# Designing a minibinder against a transcription regulator

Target, a transcription regulator: MGTSTDDSEASDEFPPEKRLEAPNTRLIKAGIATIPDMETLQECVAYENAHQNRTQILRRLKWKAEELREGEE

Starting minibinder: SNIDKKKVASNFKRQIIDVEKKIVAAGGKNEEAAAAPKPGEEPEPGPNAMRPLPLKEQLEVLRESYDIAWESAQ

All structures and binding outcomes described here were computed rather than measured.

## Trial 1: V8T/I68L

The paired edits V8T/I68L were strongly disfavored by the calculation. In the starting binder, Val8 of helix 1 rested against target Ala46 and Asn49, while Ile68 of helix 2 met target Lys62 and Ala65. The variant could not be placed reliably on the target. Threonine's polar hydroxyl or leucine's different branching may have spoiled the fit, but their effects could not be separated. The start remained the running best.

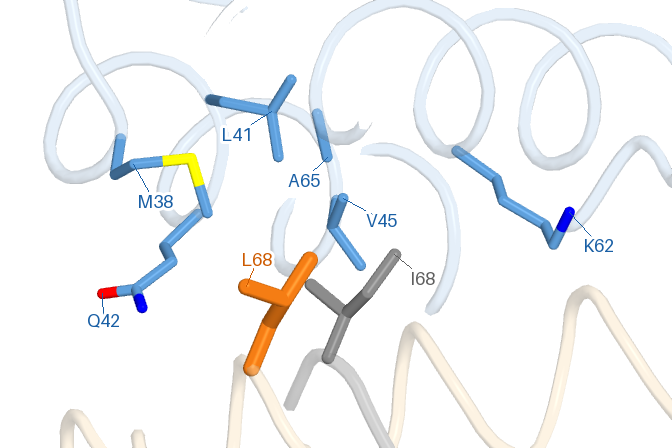
I68L is shown with target Leu41, Gln42, Val45, Lys62 and Ala65, with the old side chain gray, the new one orange and target residues blue. Here and below, any dashes link polar atoms that lie close in one sampled model; the text goes by what most predictions agree on, which may be fewer bonds.

## Trial 2: N48R/R51E

With N48R/R51E, predicted binding was essentially unchanged, and neither loop edit was kept. Binder Asn48 had hydrogen-bonded to the backbone of target Ala22 and touched target Asn24, whereas Arg48 only grazed target Gln56. Binder position 51 still hydrogen-bonded to Gln56 through its backbone, which probably explains why a charge reversal was tolerated there.

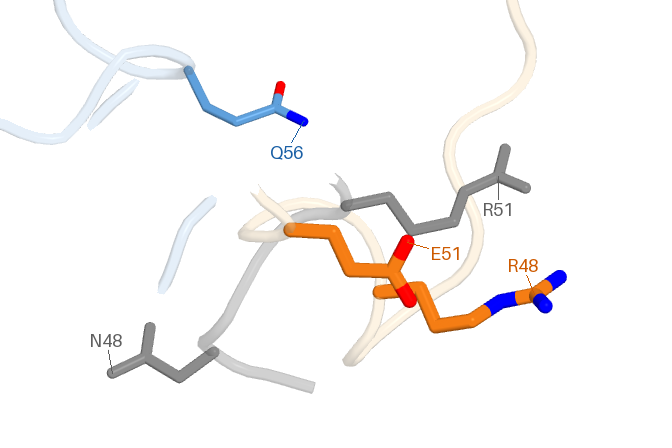
N48R/R51E is shown with target Gln56, the old binder superimposed on the new pose.

## Trial 3: P52V

P52V came out behind in the prediction and was dropped. Neither proline nor valine at this binder loop position made a lasting target contact, and binder Val61 even gained one with target Thr55, so the contacts did not explain the loss. Proline restricts backbone rotation and may have helped hold the loop in shape.

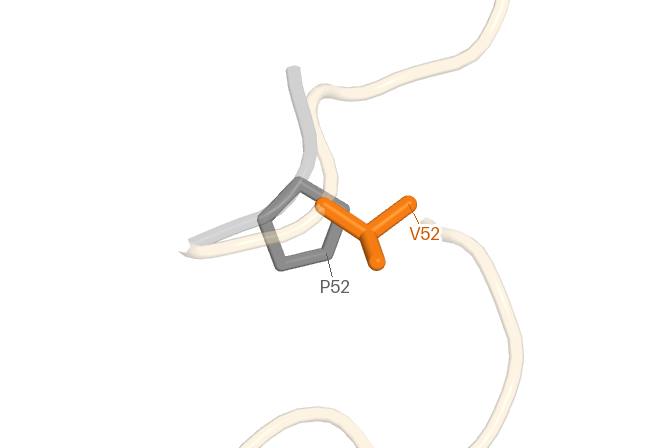
P52V is shown with no target residue close enough to draw.

## Trial 4: E44Q/M50L

The calculation was indifferent to E44Q/M50L, so the running best stood. Binder loop position 44 had no steady partner as either residue. Further along the loop, Leu50 preserved methionine's packing against target Gln56 and Ile57 but no longer reached target Thr25. A shorter hydrophobic side chain apparently sufficed.

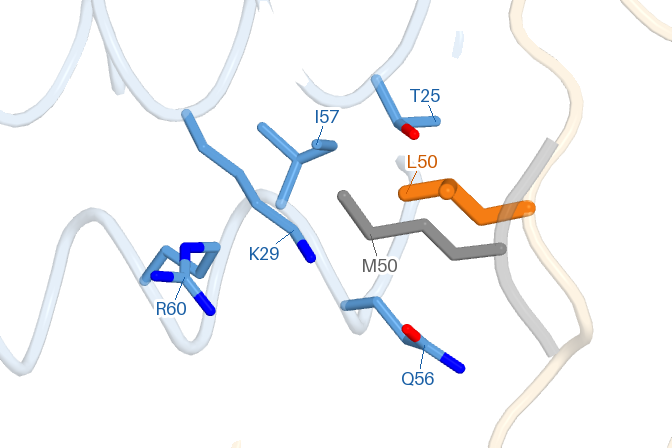
M50L is shown among target Thr25, Lys29, Gln56, Ile57 and Arg60.

## Trial 5: L53Y/E64K

L53Y/E64K came out level in the prediction and was not retained. In the binder loop, Tyr53 covered target Thr55, Gln56 and Arg59, as leucine had. In helix 2, Lys64 still lay against target Lys62, but gave up glutamate's salt bridge to it and brought a positive charge near target Arg69. Binder Met50 traded target Thr25 for Arg54, binder Val61 reached target Thr55, and binder Arg51 lost its backbone hydrogen bond. Either both edits were tolerated or their effects cancelled.

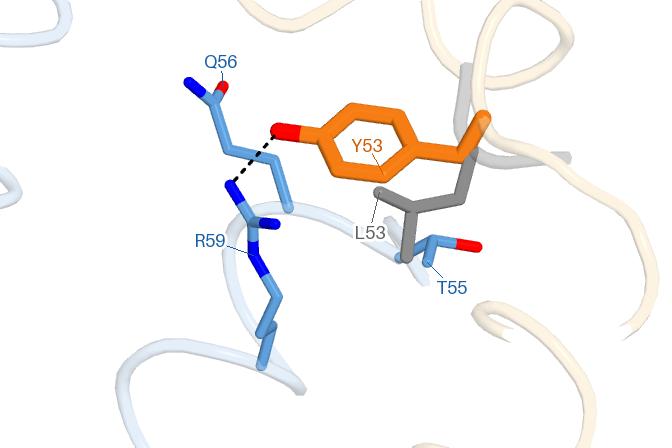
L53Y is shown against target Thr55, Gln56 and Arg59.

## Trial 6: L53H

L53H was predicted to diminish binding sharply and was discarded. Binder Leu53 had lain across target Thr55, Gln56 and Arg59, and with histidine no dependable arrangement of the complex emerged. Since the larger tyrosine had been accommodated alongside E64K, bulk seemed an unlikely cause. Histidine's polar ring may have offered too little hydrophobic surface to the carbon-rich parts of these target residues.

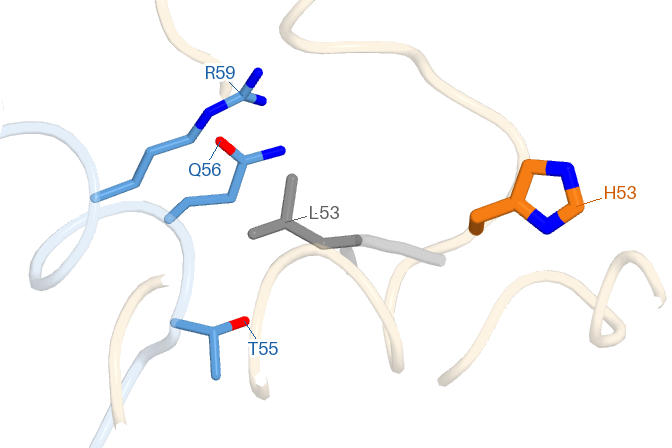
L53H is shown with target Thr55, Gln56 and Arg59, the variant superimposed on the earlier design's pose.

## Trial 7: V8F

The calculation disfavored V8F, and valine stayed. Binder Val8 had fitted against target Ala46 and Asn49, but the phenylalanine variant had no well-defined position on the target. A helix that packs against alanine approaches its partner closely, so there was probably little room for an aromatic ring.

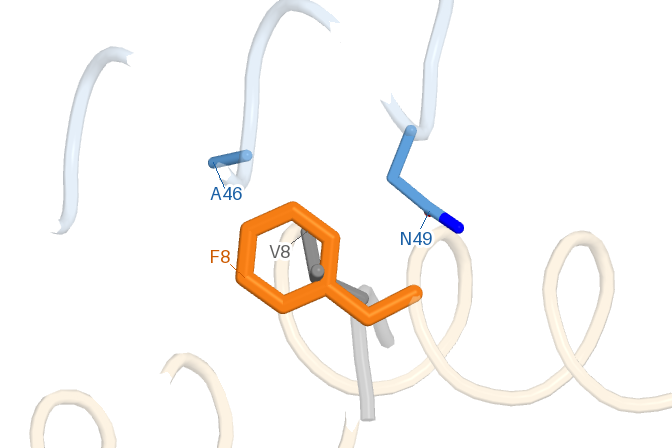
V8F is shown beside target Ala46 and Asn49.

## Trial 8: N11Q/N48Y

N11Q/N48Y fell behind the running best in the prediction and was set aside. Binder Asn11, in helix 1, had only brushed target Asn49, while binder Asn48 had engaged target Ala22 and Asn24. Both replacements were larger, but the modelled complex was too uncertain to show their contacts, and neither could be blamed individually.

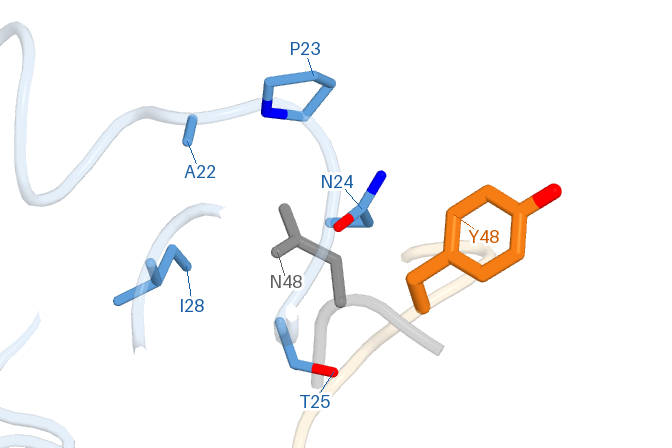
N48Y is shown near target Ala22, Pro23, Asn24, Thr25 and Ile28.

## Trial 9: L62Y

L62Y was predicted to boost binding, and the variant became the running best. In binder helix 2, Leu62 had scarcely reached target Leu58, whereas Tyr62 packed against both Leu58 and target Thr55. Binder Leu53 also gained a backbone hydrogen bond to Thr55. The longer, aromatic side chain probably filled space that leucine had left open along this target helix.

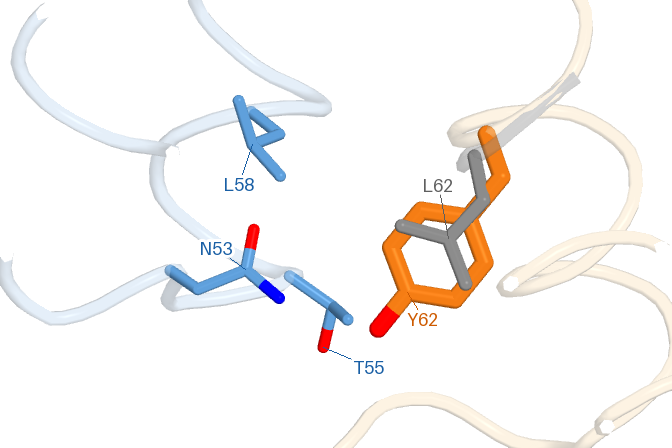
L62Y is shown with target Asn53, Thr55 and Leu58.

## Trial 10: R51K

Made on the Tyr62 design, R51K left predicted binding about where it was and was not adopted in this trial. Lysine preserved both the positive charge and the hydrogen bond from the binder's loop backbone to target Gln56. As in trial 2, the side chain seemed to matter little.

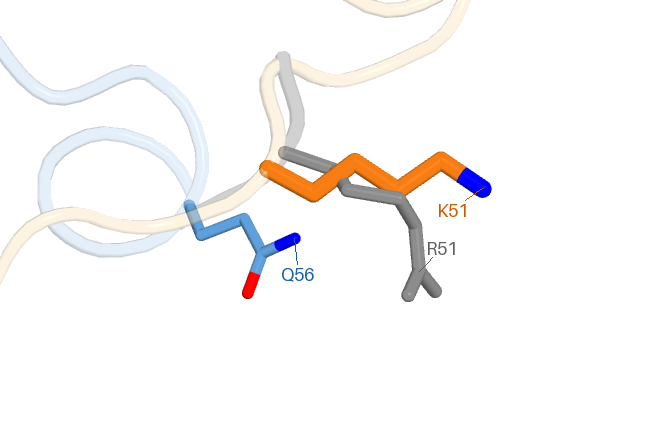
R51K is shown next to target Gln56.

## Trial 11: L53T

L53T was disfavored by the calculation, so leucine remained. Binder Thr53 touched only target Thr55, losing leucine's backbone hydrogen bond to that residue and its packing against target Gln56 and Arg59. Binder Gln58 and Tyr62 formed hydrogen bonds to Thr55, the latter in place of packing, and binder Glu57 gained a salt bridge to Arg59. These polar contacts apparently could not make up for leucine's hydrophobic reach.

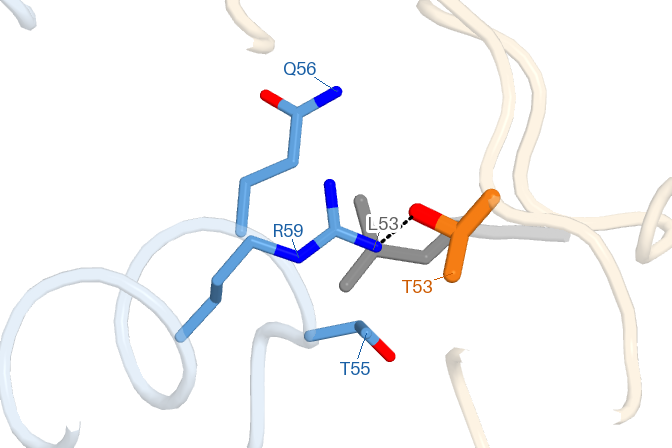
L53T is shown facing target Thr55, Gln56 and Arg59.

## Trial 12: S65W

S65W finished roughly even in the prediction and was not carried forward. In binder helix 2, Ser65 had only skimmed target Val45 and Leu58. Tryptophan packed against these and target Leu41, Leu61 and Lys62, and hydrogen-bonded to the Leu58 backbone.

The binder also shifted. It picked up contacts with target Gln42 and Asn53, but binder Val8 left target Asn49, binder Ile68 left target Leu41, and binder Leu53 lost its hydrogen bond to target Thr55. These losses plausibly offset the local gain.

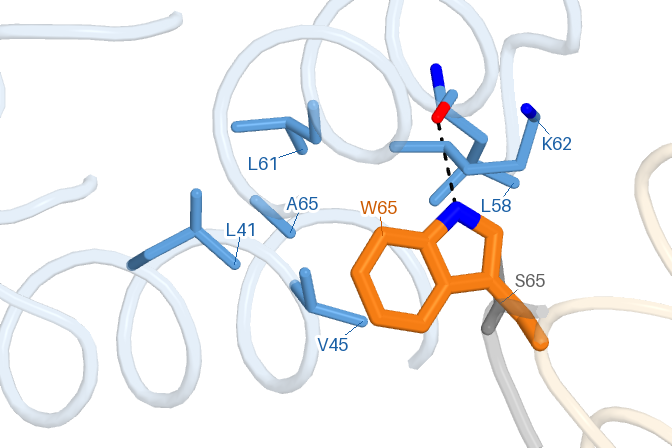
S65W is shown amid target Leu41, Val45, Leu58, Leu61, Lys62 and Ala65.

## Trial 13: N48D

N48D made no appreciable difference to predicted binding and was left out. In the running best, binder Asn48 no longer held the target contacts seen at the start, and aspartate established none. This part of the loop therefore seemed free to accept a negative charge.

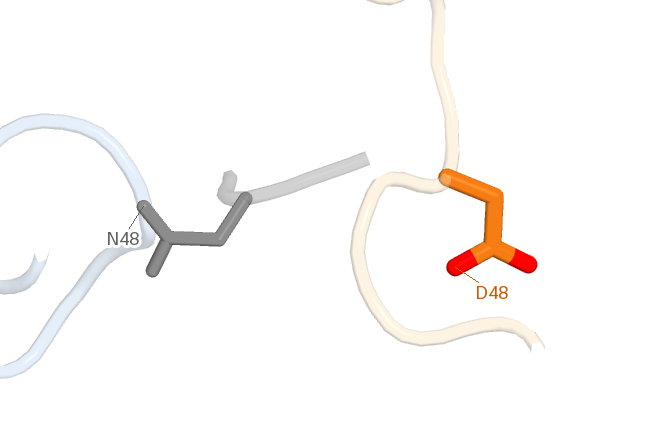
N48D is shown with the old binder superimposed on the new pose and no target residue near enough to draw.

## Trial 14: E71N

The calculation neither favored nor disfavored E71N, and glutamate stayed. Near the end of binder helix 2, Glu71 had formed a salt bridge with target Arg69, while Asn71 found no regular partner. Salt bridges at the edge of an interface often contribute little because water competes for both charges, as may have happened here.

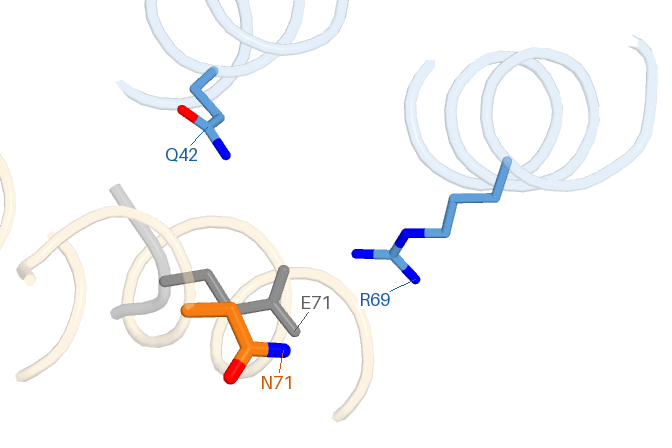
E71N is shown with target Gln42 and Arg69.

## Trial 15: S72A

S72A came out ahead in the prediction and joined L62Y in the running best. Serine and alanine at this position in binder helix 2 both rested against target Gln42, so the contacts did not account for the gain. Alanine favors helices more than serine does and has no hydroxyl to strip of water, and either property could have helped.

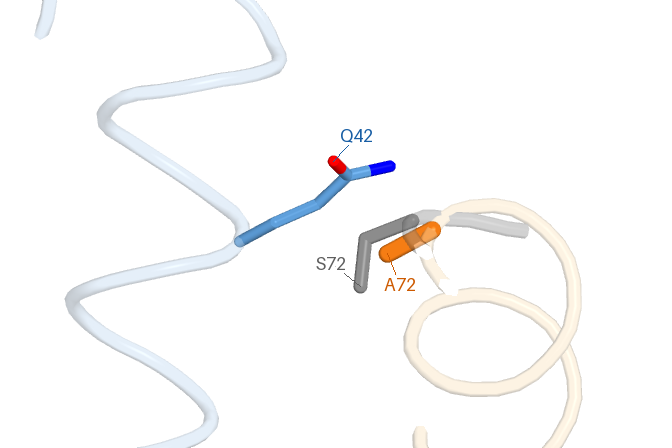
S72A is shown beside target Gln42.

## Trial 16: V61W

A large drop in binding was predicted for V61W, which was rejected. Val61 of binder helix 2 had nestled against target Leu58 and Arg59, and the tryptophan variant could not be positioned with any certainty. Unlike binder position 62, this site was already in close contact, so the bulky ring probably kept the helices apart.

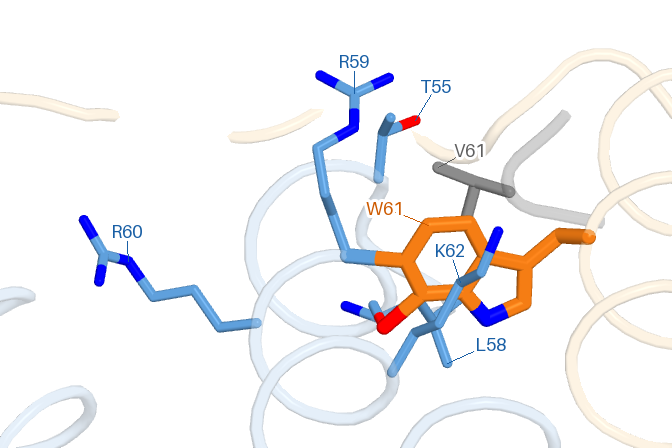
V61W is shown with target Thr55, Leu58, Arg59, Arg60 and Lys62.

## Trial 17: E57K

E57K came out far behind in the prediction and was not kept. Glu57, in binder helix 2, had formed a salt bridge with target Arg59, and lysine placed a positive charge beside that same arginine. Exchanging attraction for repulsion was the likely cause, a harsher change than simply removing a salt bridge as E71N had done.

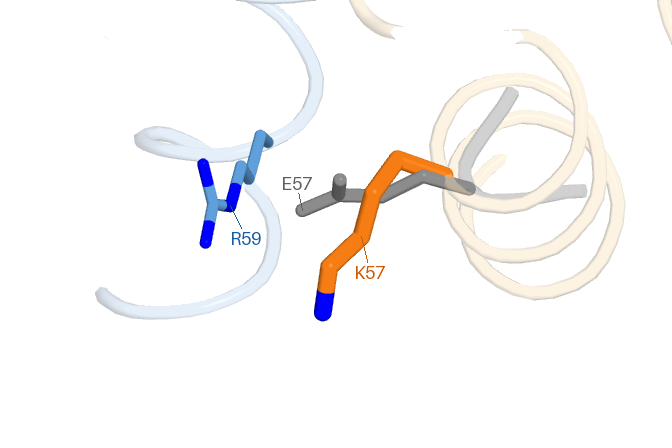
E57K is shown next to target Arg59.

## Trial 18: N11F

The calculation heavily disfavored N11F, leaving the running best unchanged. In that design, Asn11 of binder helix 1 hydrogen-bonded to target Asn49. Phenylalanine lay against target Asn49 and Asn53 but could not supply that bond. Covering these polar amides with a nonpolar ring probably cost more than the packing returned.

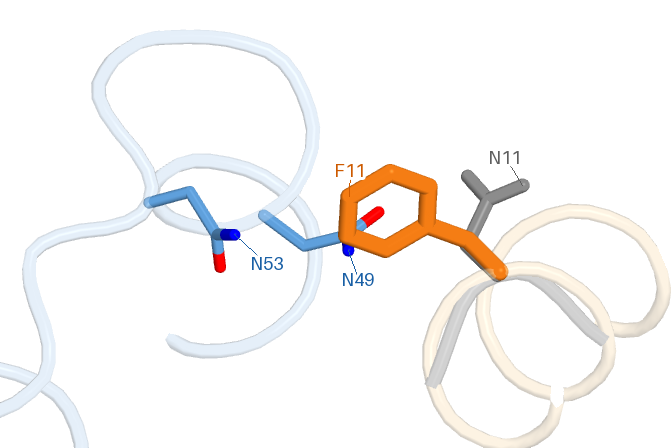
N11F is shown against target Asn49 and Asn53.

## Trial 19: K5Y/R51K

K5Y/R51K was predicted to boost binding greatly, and both edits entered the running best. In binder helix 1, Lys5 had lacked a steady partner, whereas Tyr5 packed against target Gln42 and hydrogen-bonded to the backbone of target Glu43. Binder Ile3 also came to rest on Glu43, and binder Glu60 formed a salt bridge with target Lys62.

Binder Lys51 simply maintained the backbone hydrogen bond to target Gln56. Because R51K alone had been neutral in trial 10, Tyr5 probably supplied the gain, combining a ring for packing with a hydroxyl for hydrogen bonding.

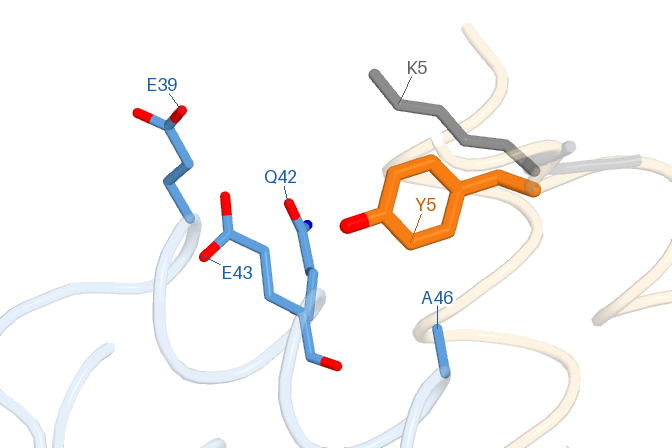
K5Y is shown with target Glu39, Gln42, Glu43 and Ala46.

## The final design

The best design overall carried K5Y/R51K/L62Y/S72A. It came out far ahead of the start in the prediction, with a confidently modelled interface.

Final sequence: SNIDYKKVASNFKRQIIDVEKKIVAAGGKNEEAAAAPKPGEEPEPGPNAMKPLPLKEQLEVYRESYDIAWEAAQ

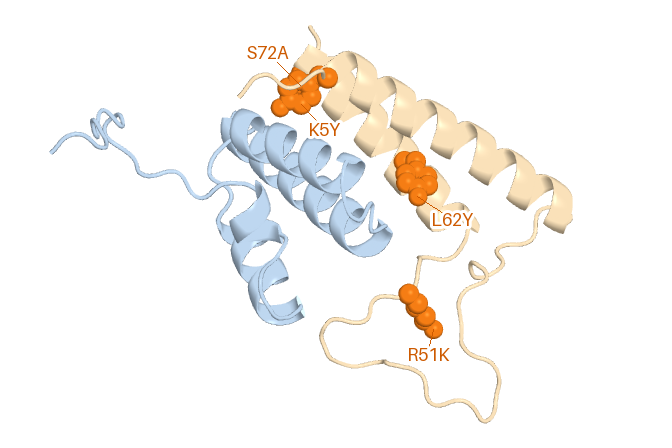
The whole final complex is shown with the target pale blue, the binder pale orange and the side chains that differ from the start as orange spheres.

## What this target wants from a binder

The predictions favored hydrophobic packing along the target helix bearing Thr55, Gln56, Leu58 and Arg59. On the binder, this meant leucine at 53, compact valine at 61 and tyrosine at 62, supported by methionine or leucine at 50 and by glutamate at 57 opposite target Arg59. Proline was preferred at binder position 52, while position 51 contributed through its backbone and accepted either charge.

Along the target helix bearing Gln42 to Asn49, the calculation favored a binder with tyrosine at 5, valine at 8, a hydrogen-bonding asparagine at 11 and alanine at 72. Binder Phe12 and Ile68 also packed there, though neither was varied alone.

The binder changes that the predictions discouraged were bulky rings at the snug positions 8 and 61, a nonpolar ring at 11, histidine or threonine at 53, and a positive charge at 57. Added aromatic bulk was favored where the original side chain fell short of the target and the new one could reach it without shifting the binder.